Minibinder variants against a peptidase inhibitor family I36 protein

The target is a peptidase inhibitor family I36 protein from Actinomycetes.

Target sequence: MRLLKSAAAVALAAGATFAGAASLAPGADAAQPSTAQIAGSSWHGCPWGAVCIYPQDAGYNGDRPSNVYWSYGSHKLYNQYGTHMIVNNQYGGALATLCTGSYGTGCIDWLPAGTAVPAYLTPYNSMLLAPNPAD

Starting binder sequence: MAELKYEIELKFGPLEVRGHEGIGTYVVLRVSTDKKSMNFILPVIGFSEEAAKEKAKAYYEKNKDWMRKVLSQ

Co-folded model of the target and the binder:
Amino acid sequence: MRLLKSAAAVALAAGATFAGAASLAPGADAAQPSTAQIAGSSWHGCPWGAVCIYPQDAGYNGDRPSNVYWSYGSHKLYNQYGTHMIVNNQYGGALATLCTGSYGTGCIDWLPAGTAVPAYLTPYNSMLLAPNPAD
Amino acid sequence: MAELKYEIELKFGPLEVRGHEGIGTYVVLRVSTDKKSMNFILPVIGFSEEAAKEKAKAYYEKNKDWMRKVLSQ
Repeated sequence: MRLLKSAAAVALAAGATFAGAASLAPGADAAQPSTAQIAGSSWHGCPWGAVCIYPQDAGYNGDRPSNVYWSYGSHKLYNQYGTHMIVNNQYGGALATLCTGSYGTGCIDWLPAGTAVPAYLTPYNSMLLAPNPAD
Repeated sequence: MAELKYEIELKFGPLEVRGHEGIGTYVVLRVSTDKKSMNFILPVIGFSEEAAKEKAKAYYEKNKDWMRKVLSQ
């Protein structure tokens, strides 16, 4: 498996009208379809650009995350107990961290993009997603 | 300004890196002041101990300015 490129490709969702005819129709080149999939790859079913949590004690759950987070900022965690896999499939060096507070406070352990790890979630009440300020 | 310290500790655990197969050693880069700390979980696959520590040091050097800001709040 080749190393992932550090491409900062922004996933532009394009309608099927442009994408589906890229090979034949005018203006239907590869500008629209599957841009999220082409810009990078899903990883254990976690979409390119997202951070994912998987069900308790289920590993990657057949590549089916239970929670998918896209936006920077804090995301409340509800009823997440015990051990869950976490996949940080964000762009560049973007960060994810688990926080004891409900709004992104009390965050100590930081996971750069490109890291997949089991985490004991019982003490945590939010996950914070942030760009890497050095990017 | 707050004085930053960093420590690098090799650990073994079931951590995966995007684009690499296998589970391997990772380093914890701990960055701290007298009051607060941050731990960065940095995966290292197929590296010697020396190379893993150099990678963690490079990550610290690239990121230390914003780490200092976070730890000063």

All structures and binding outcomes here are computed predictions, and none has been measured.

The first candidate is Phe12Met/Glu16His/Asn63Met. In the starting binder, Phe12 has no steady contact, loop residue Glu16 hydrogen-bonds to target His44 and Tyr60, and helix residue Asn63 to target Asn132. The edits strengthen predicted binding, making this candidate the parent, the design that later edits build on until another beats it. His16 keeps the bond to target Tyr60, and Met63 rests against target Pro133. That nonpolar contact may help, but no edit is isolated.

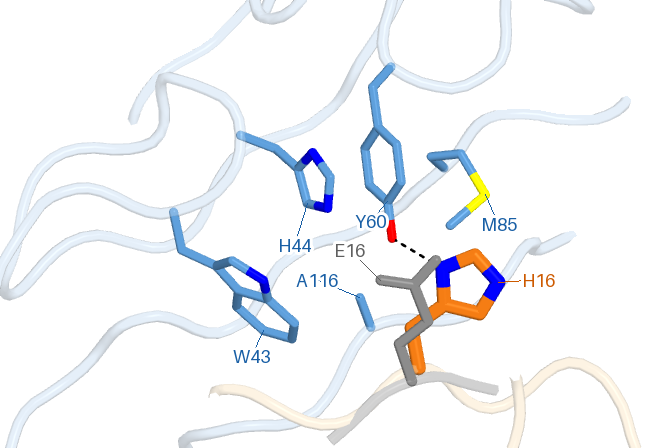
Glu16His beside target His44, Tyr60 and Ala116, with the old side chain gray, the new one orange and target residues blue. These views use one predicted model apiece and draw its polar contacts as dashes; the text goes by what most predictions agree on, which may be fewer bonds.

Asn39Asp/Ile41Leu alters the binder's third strand, where Asn39 hydrogen-bonds to target Asp109 and Ile41 lies against target Leu111. The predicted outcome is a loss of binding. Backbone pairing survives and Asp39 gains a salt bridge to target Arg2, but repulsion from target Asp109 and the lost Leu111 contact probably cost more.

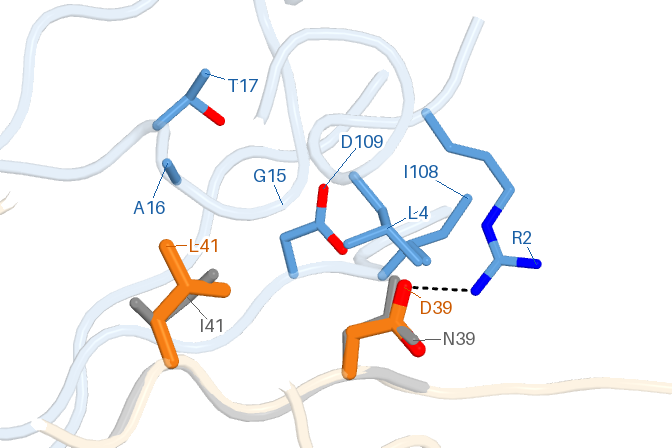
Asn39Asp/Ile41Leu near target Arg2, Ile108 and Asp109, with the parent overlaid on the new pose.

Glu21Leu/Met38Phe replaces a loop glutamate with no steady contact and a third-strand methionine that meets target Trp110. Versus the parent, this is predicted to be a far weaker binder. Phe38 touches target Ile108 and Trp110, Leu21 finds no partner, and the pose shifts. A rigid ring may fit here less well than flexible methionine.

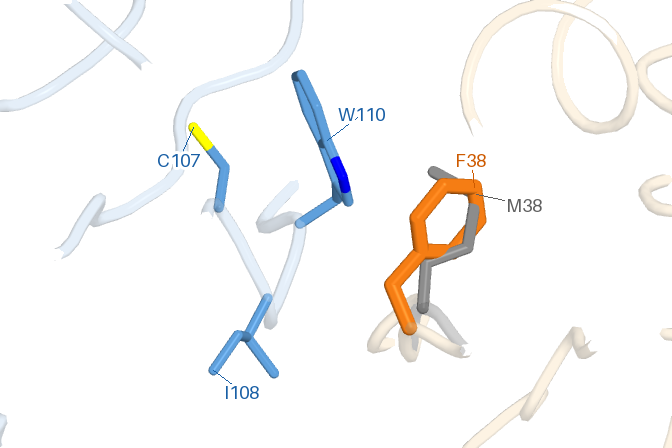
Met38Phe beside target Cys107, Ile108 and Trp110.

Met38Leu/Trp66Tyr changes the same methionine and a helix tryptophan that spans target Leu95, Trp110 and Pro133. The pair greatly weakens modelled binding. Leu38 turns to target Ile108, and Tyr66 keeps only Pro133. Both let go of target Trp110, which suggests that covering this large ring matters.

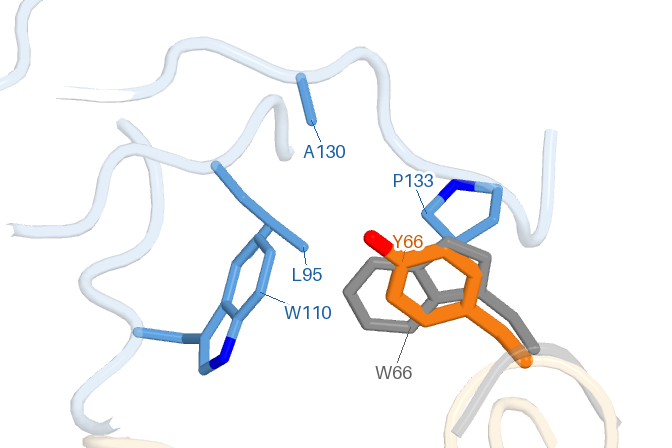
Trp66Tyr with target Leu95, Trp110 and Pro133.

Arg18Pro replaces a loop arginine that lies against target Trp43, Trp48 and Gly114 and hydrogen-bonds to target Asn89, Gln90 and Gly114. The result is a predicted gain in binding, and this becomes the parent. Pro18 gives up those bonds and nestles against target Ala36, Gln37, Trp43 and Gly114 in a shifted pose. Proline may stiffen the loop in a shape that suits this patch.

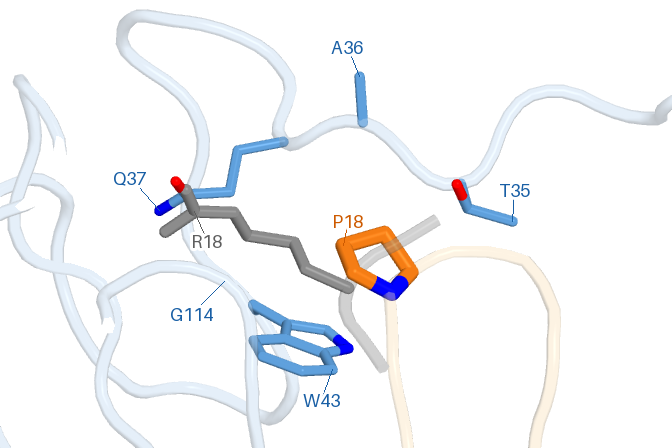
Arg18Pro among target Ala36, Gln37, Trp43 and Gly114, with the parent overlaid on the new pose.

In Pro14Thr/Thr25Ile/Asn39Ser, the original loop proline touches target Pro118, Thr25 on the second strand has no steady partner, and Asn39 bonds to target Asp109. This candidate is expected to bind far more weakly than the parent. It adopts a different pose, where Ser39 keeps its hydrogen bonds but Thr14 leaves target Pro118. Losing proline's rigidity and packing is a plausible cause.

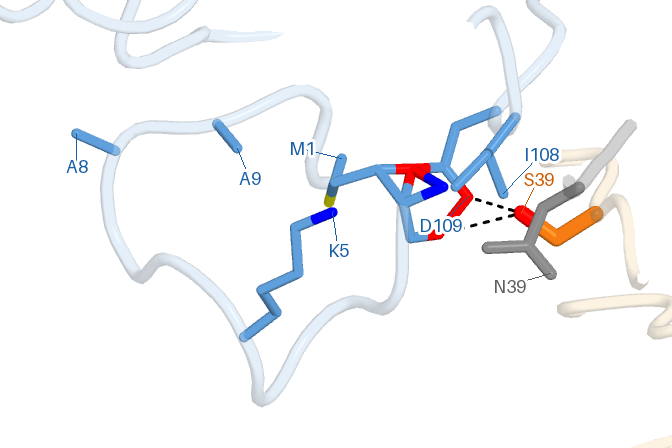
Asn39Ser near target Ile108 and Asp109.

Glu9Tyr/Leu15Trp/Phe47Tyr edits the first strand and two loops. Binder Leu15 sits against target Val117, while Glu9 only grazes the target's N-terminus and Phe47 its Leu24. The edits sharply weaken predicted binding. The pose changes and none of the new residues holds a contact, perhaps because tryptophan is too bulky for the leucine's place.

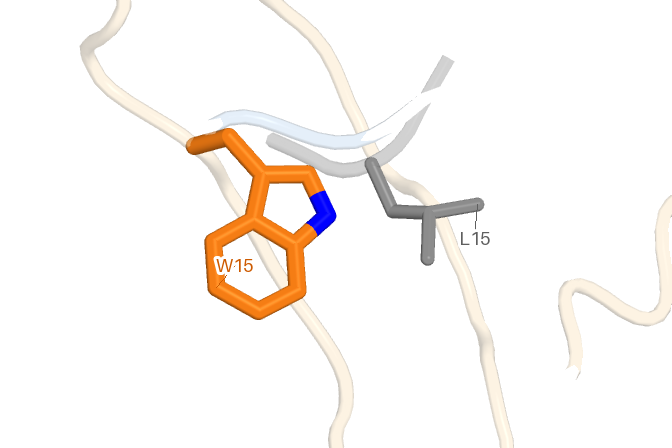
Leu15Trp, with the parent overlaid on the new pose and no target residue near enough to draw.

Leu10Phe/Gly46Glu changes a first-strand residue and a loop residue, neither in steady contact with the target. The computed outcome is a large loss of binding. The new residues also lack partners, so contacts do not explain it. The binder's own fold may be disturbed.

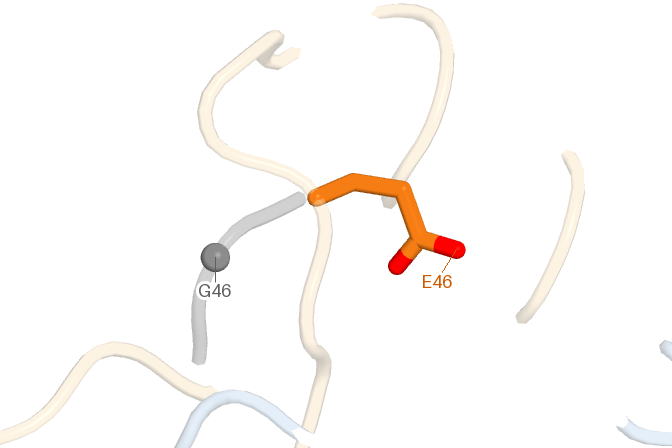
Gly46Glu, with the parent overlaid on the new pose and no target residue in range.

Ser48Val replaces a loop serine that has no lasting contact. The variant is predicted to be a weaker binder than the parent. Val48 brushes target Pro26 and Gly27 as the pose shifts, which offers no clear explanation.

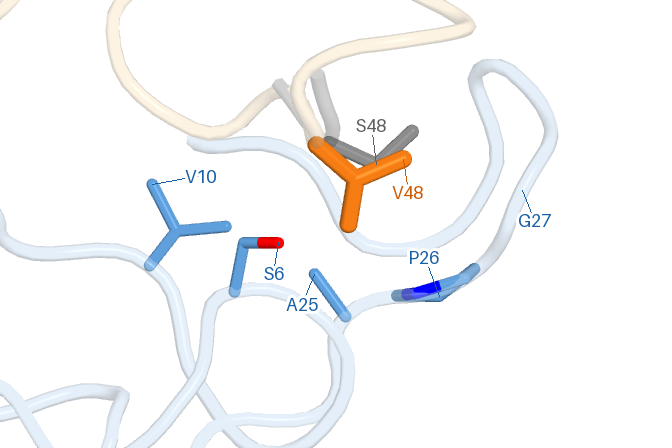
Ser48Val near target Pro26 and Gly27, with the parent overlaid on the new pose.

Next is Met12Val/His16Met/Tyr59Ile. In the parent, Met12 has no steady contact, His16 hydrogen-bonds to target Tyr60, and helix residue Tyr59 skims target Leu95. The edits greatly weaken predicted binding. No reliable pose emerges, so new contacts are unknown, though methionine would be a poor hydrogen-bond partner for target Tyr60.

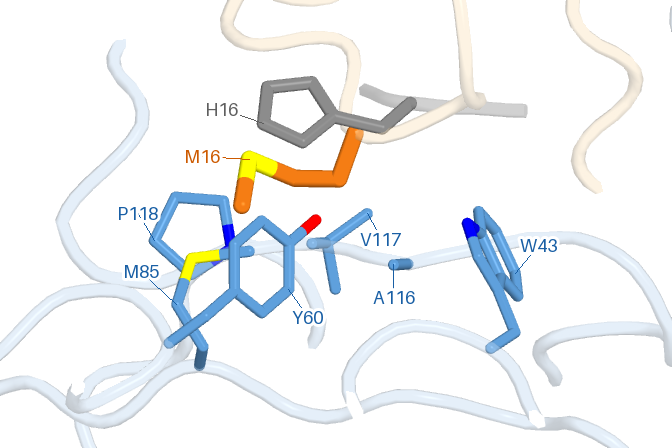
His16Met placed on the parent's pose, near target Trp43, Tyr60 and Ala116.

His16Glu/Met63Ala changes the histidine bonded to target Tyr60 and the methionine on target Pro133. The modelled outcome is a gain in binding, and both edits pass into the parent. Glu16 keeps the Tyr60 bond, and Ala63 meets target Pro133 and Ala134. Binder Met12, Phe40 and Tyr59 gain contacts with target Phe18, Leu95 and Ala134, respectively. The small alanine may let the helix settle closer, though Glu16 could contribute too.

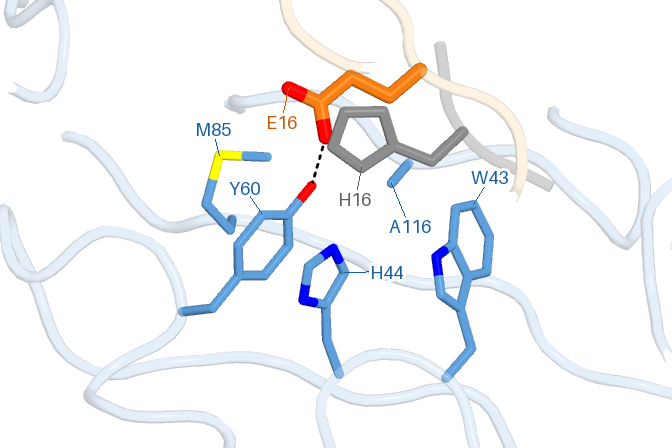
His16Glu beside target His44, Tyr60 and Ala116.

Ala63Trp enlarges the helix residue facing target Pro133 and Ala134. Against the parent, it is predicted to be the weaker binder. Trp63 touches the same pair, but the contacts just gained by binder Met12, Phe40 and Tyr59 disappear. Bulk here seems to prop the two surfaces apart.

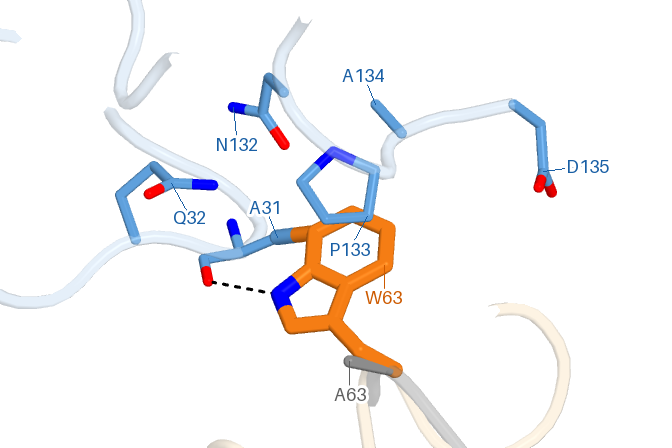
Ala63Trp by target Pro133 and Ala134, with the parent overlaid on the new pose.

Met38Val/Leu42Met/Lys55Glu spans the third strand and helix. Binder Met38 covers target Trp110, Leu42 grazes target Pro112, and Lys55 lies along target Ala30 and Pro33. Together the edits severely weaken computed binding. Without a trustworthy pose the cause is uncertain, but valine may be too short to reach target Trp110.

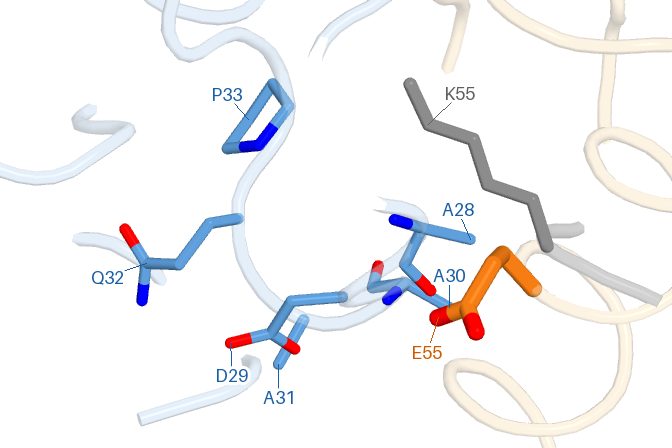
Lys55Glu placed on the parent's pose, near target Asp29, Ala30 and Pro33.

Ala58Leu changes a helix residue in light contact with target Ala30. The prediction is no real change in binding, and the parent stays. Leu58 has no steady contact, so its extra bulk probably lies outside the interface.

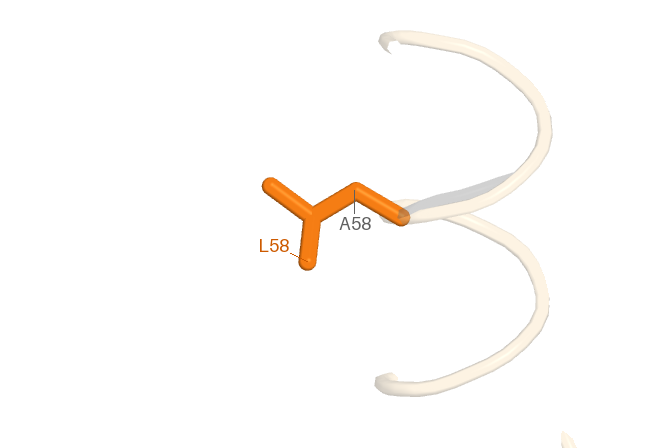
Ala58Leu, with the parent overlaid on the new pose and no target residue close enough to show.

Glu54Gln/Tyr59Phe also edits the helix, where Glu54 skims target Ala30 and Tyr59 rests on target Ala134. It is expected to bind about as well as the parent and is not carried forward. Gln54 has no steady partner, while Phe59 meets target Pro133 and Ala134, suggesting that the tyrosine hydroxyl is dispensable.

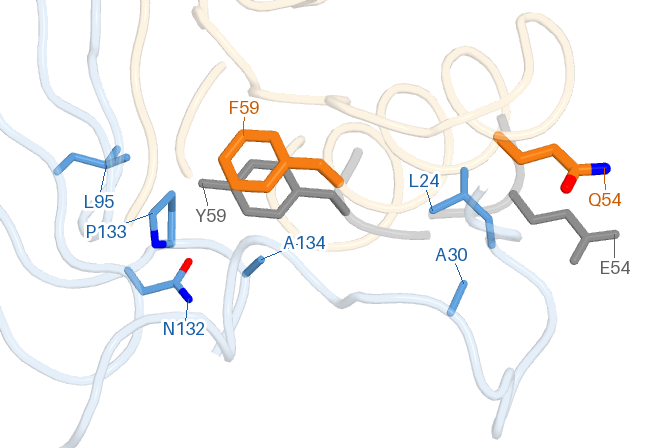
Glu54Gln/Tyr59Phe with target Ala30, Leu95, Pro133 and Ala134.

In Glu16Asp/Phe47Ser/Ala63Tyr, the original Glu16 bonds to target Tyr60, Phe47 rests on target Ala25, and Ala63 on target Pro133 and Ala134. The edits greatly weaken predicted binding, leaving no dependable pose. Shorter reach at 16, lost packing at 47 and crowding at 63 could each contribute.

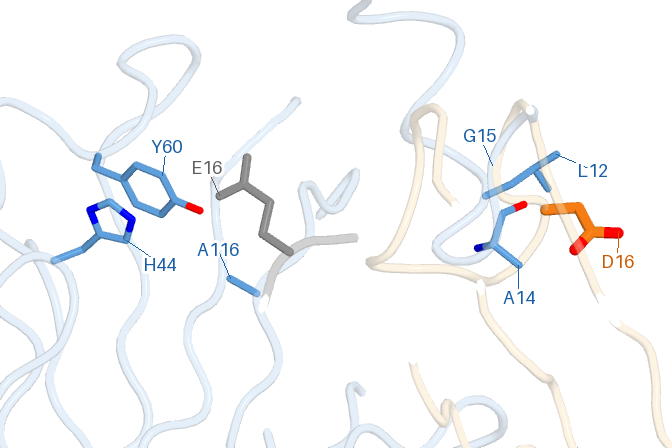
Glu16Asp placed on the parent's pose, near target His44, Tyr60 and Ala116.

The best design overall is the His16Glu/Met63Ala candidate, which differs from the start by Phe12Met/Arg18Pro/Asn63Ala. It is predicted to bind far better than the start, with a confidently modelled interface.

Final binder sequence: MAELKYEIELKMGPLEVPGHEGIGTYVVLRVSTDKKSMNFILPVIGFSEEAAKEKAKAYYEKAKDWMRKVLSQ

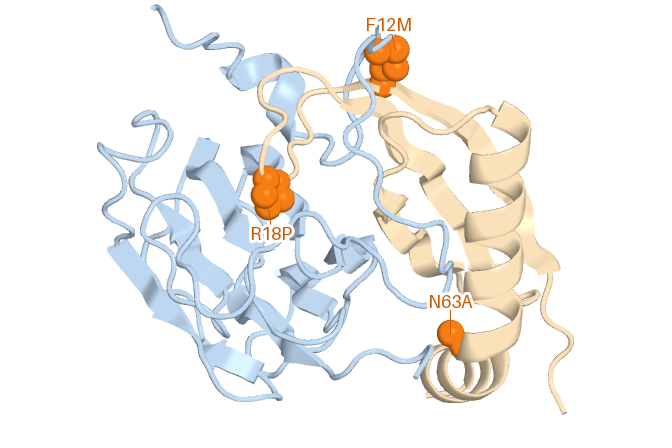
The final complex, with the target pale blue, the binder pale orange and side chains that differ from the start as orange spheres.

The predictions favor a binder whose third strand pairs with the backbone of target Ile108 and Trp110, with neutral Asn39 beside target Asp109 and Ile41 on target Leu111. Binder Met38, Phe40 and Trp66 supply nonpolar cover around target Trp110 and Leu95. In the binder's loop, the preferred set is proline at 14 and 18, leucine at 15, and a side chain at 16 that can hydrogen-bond to target Tyr60. On the helix, a small residue at 63 and an aromatic ring at 59 suit target Pro133 and Ala134, while positions 54 and 58 tolerate the changes tried.

The predictions disfavor bulk at binder position 63 and valine at 48. On the evidence of combined edits, they also argue against a negative charge at 39, tryptophan at 15, and replacing Met38 or Trp66. Even residues without target contacts, such as binder Leu10 and Gly46, cannot be assumed free to change.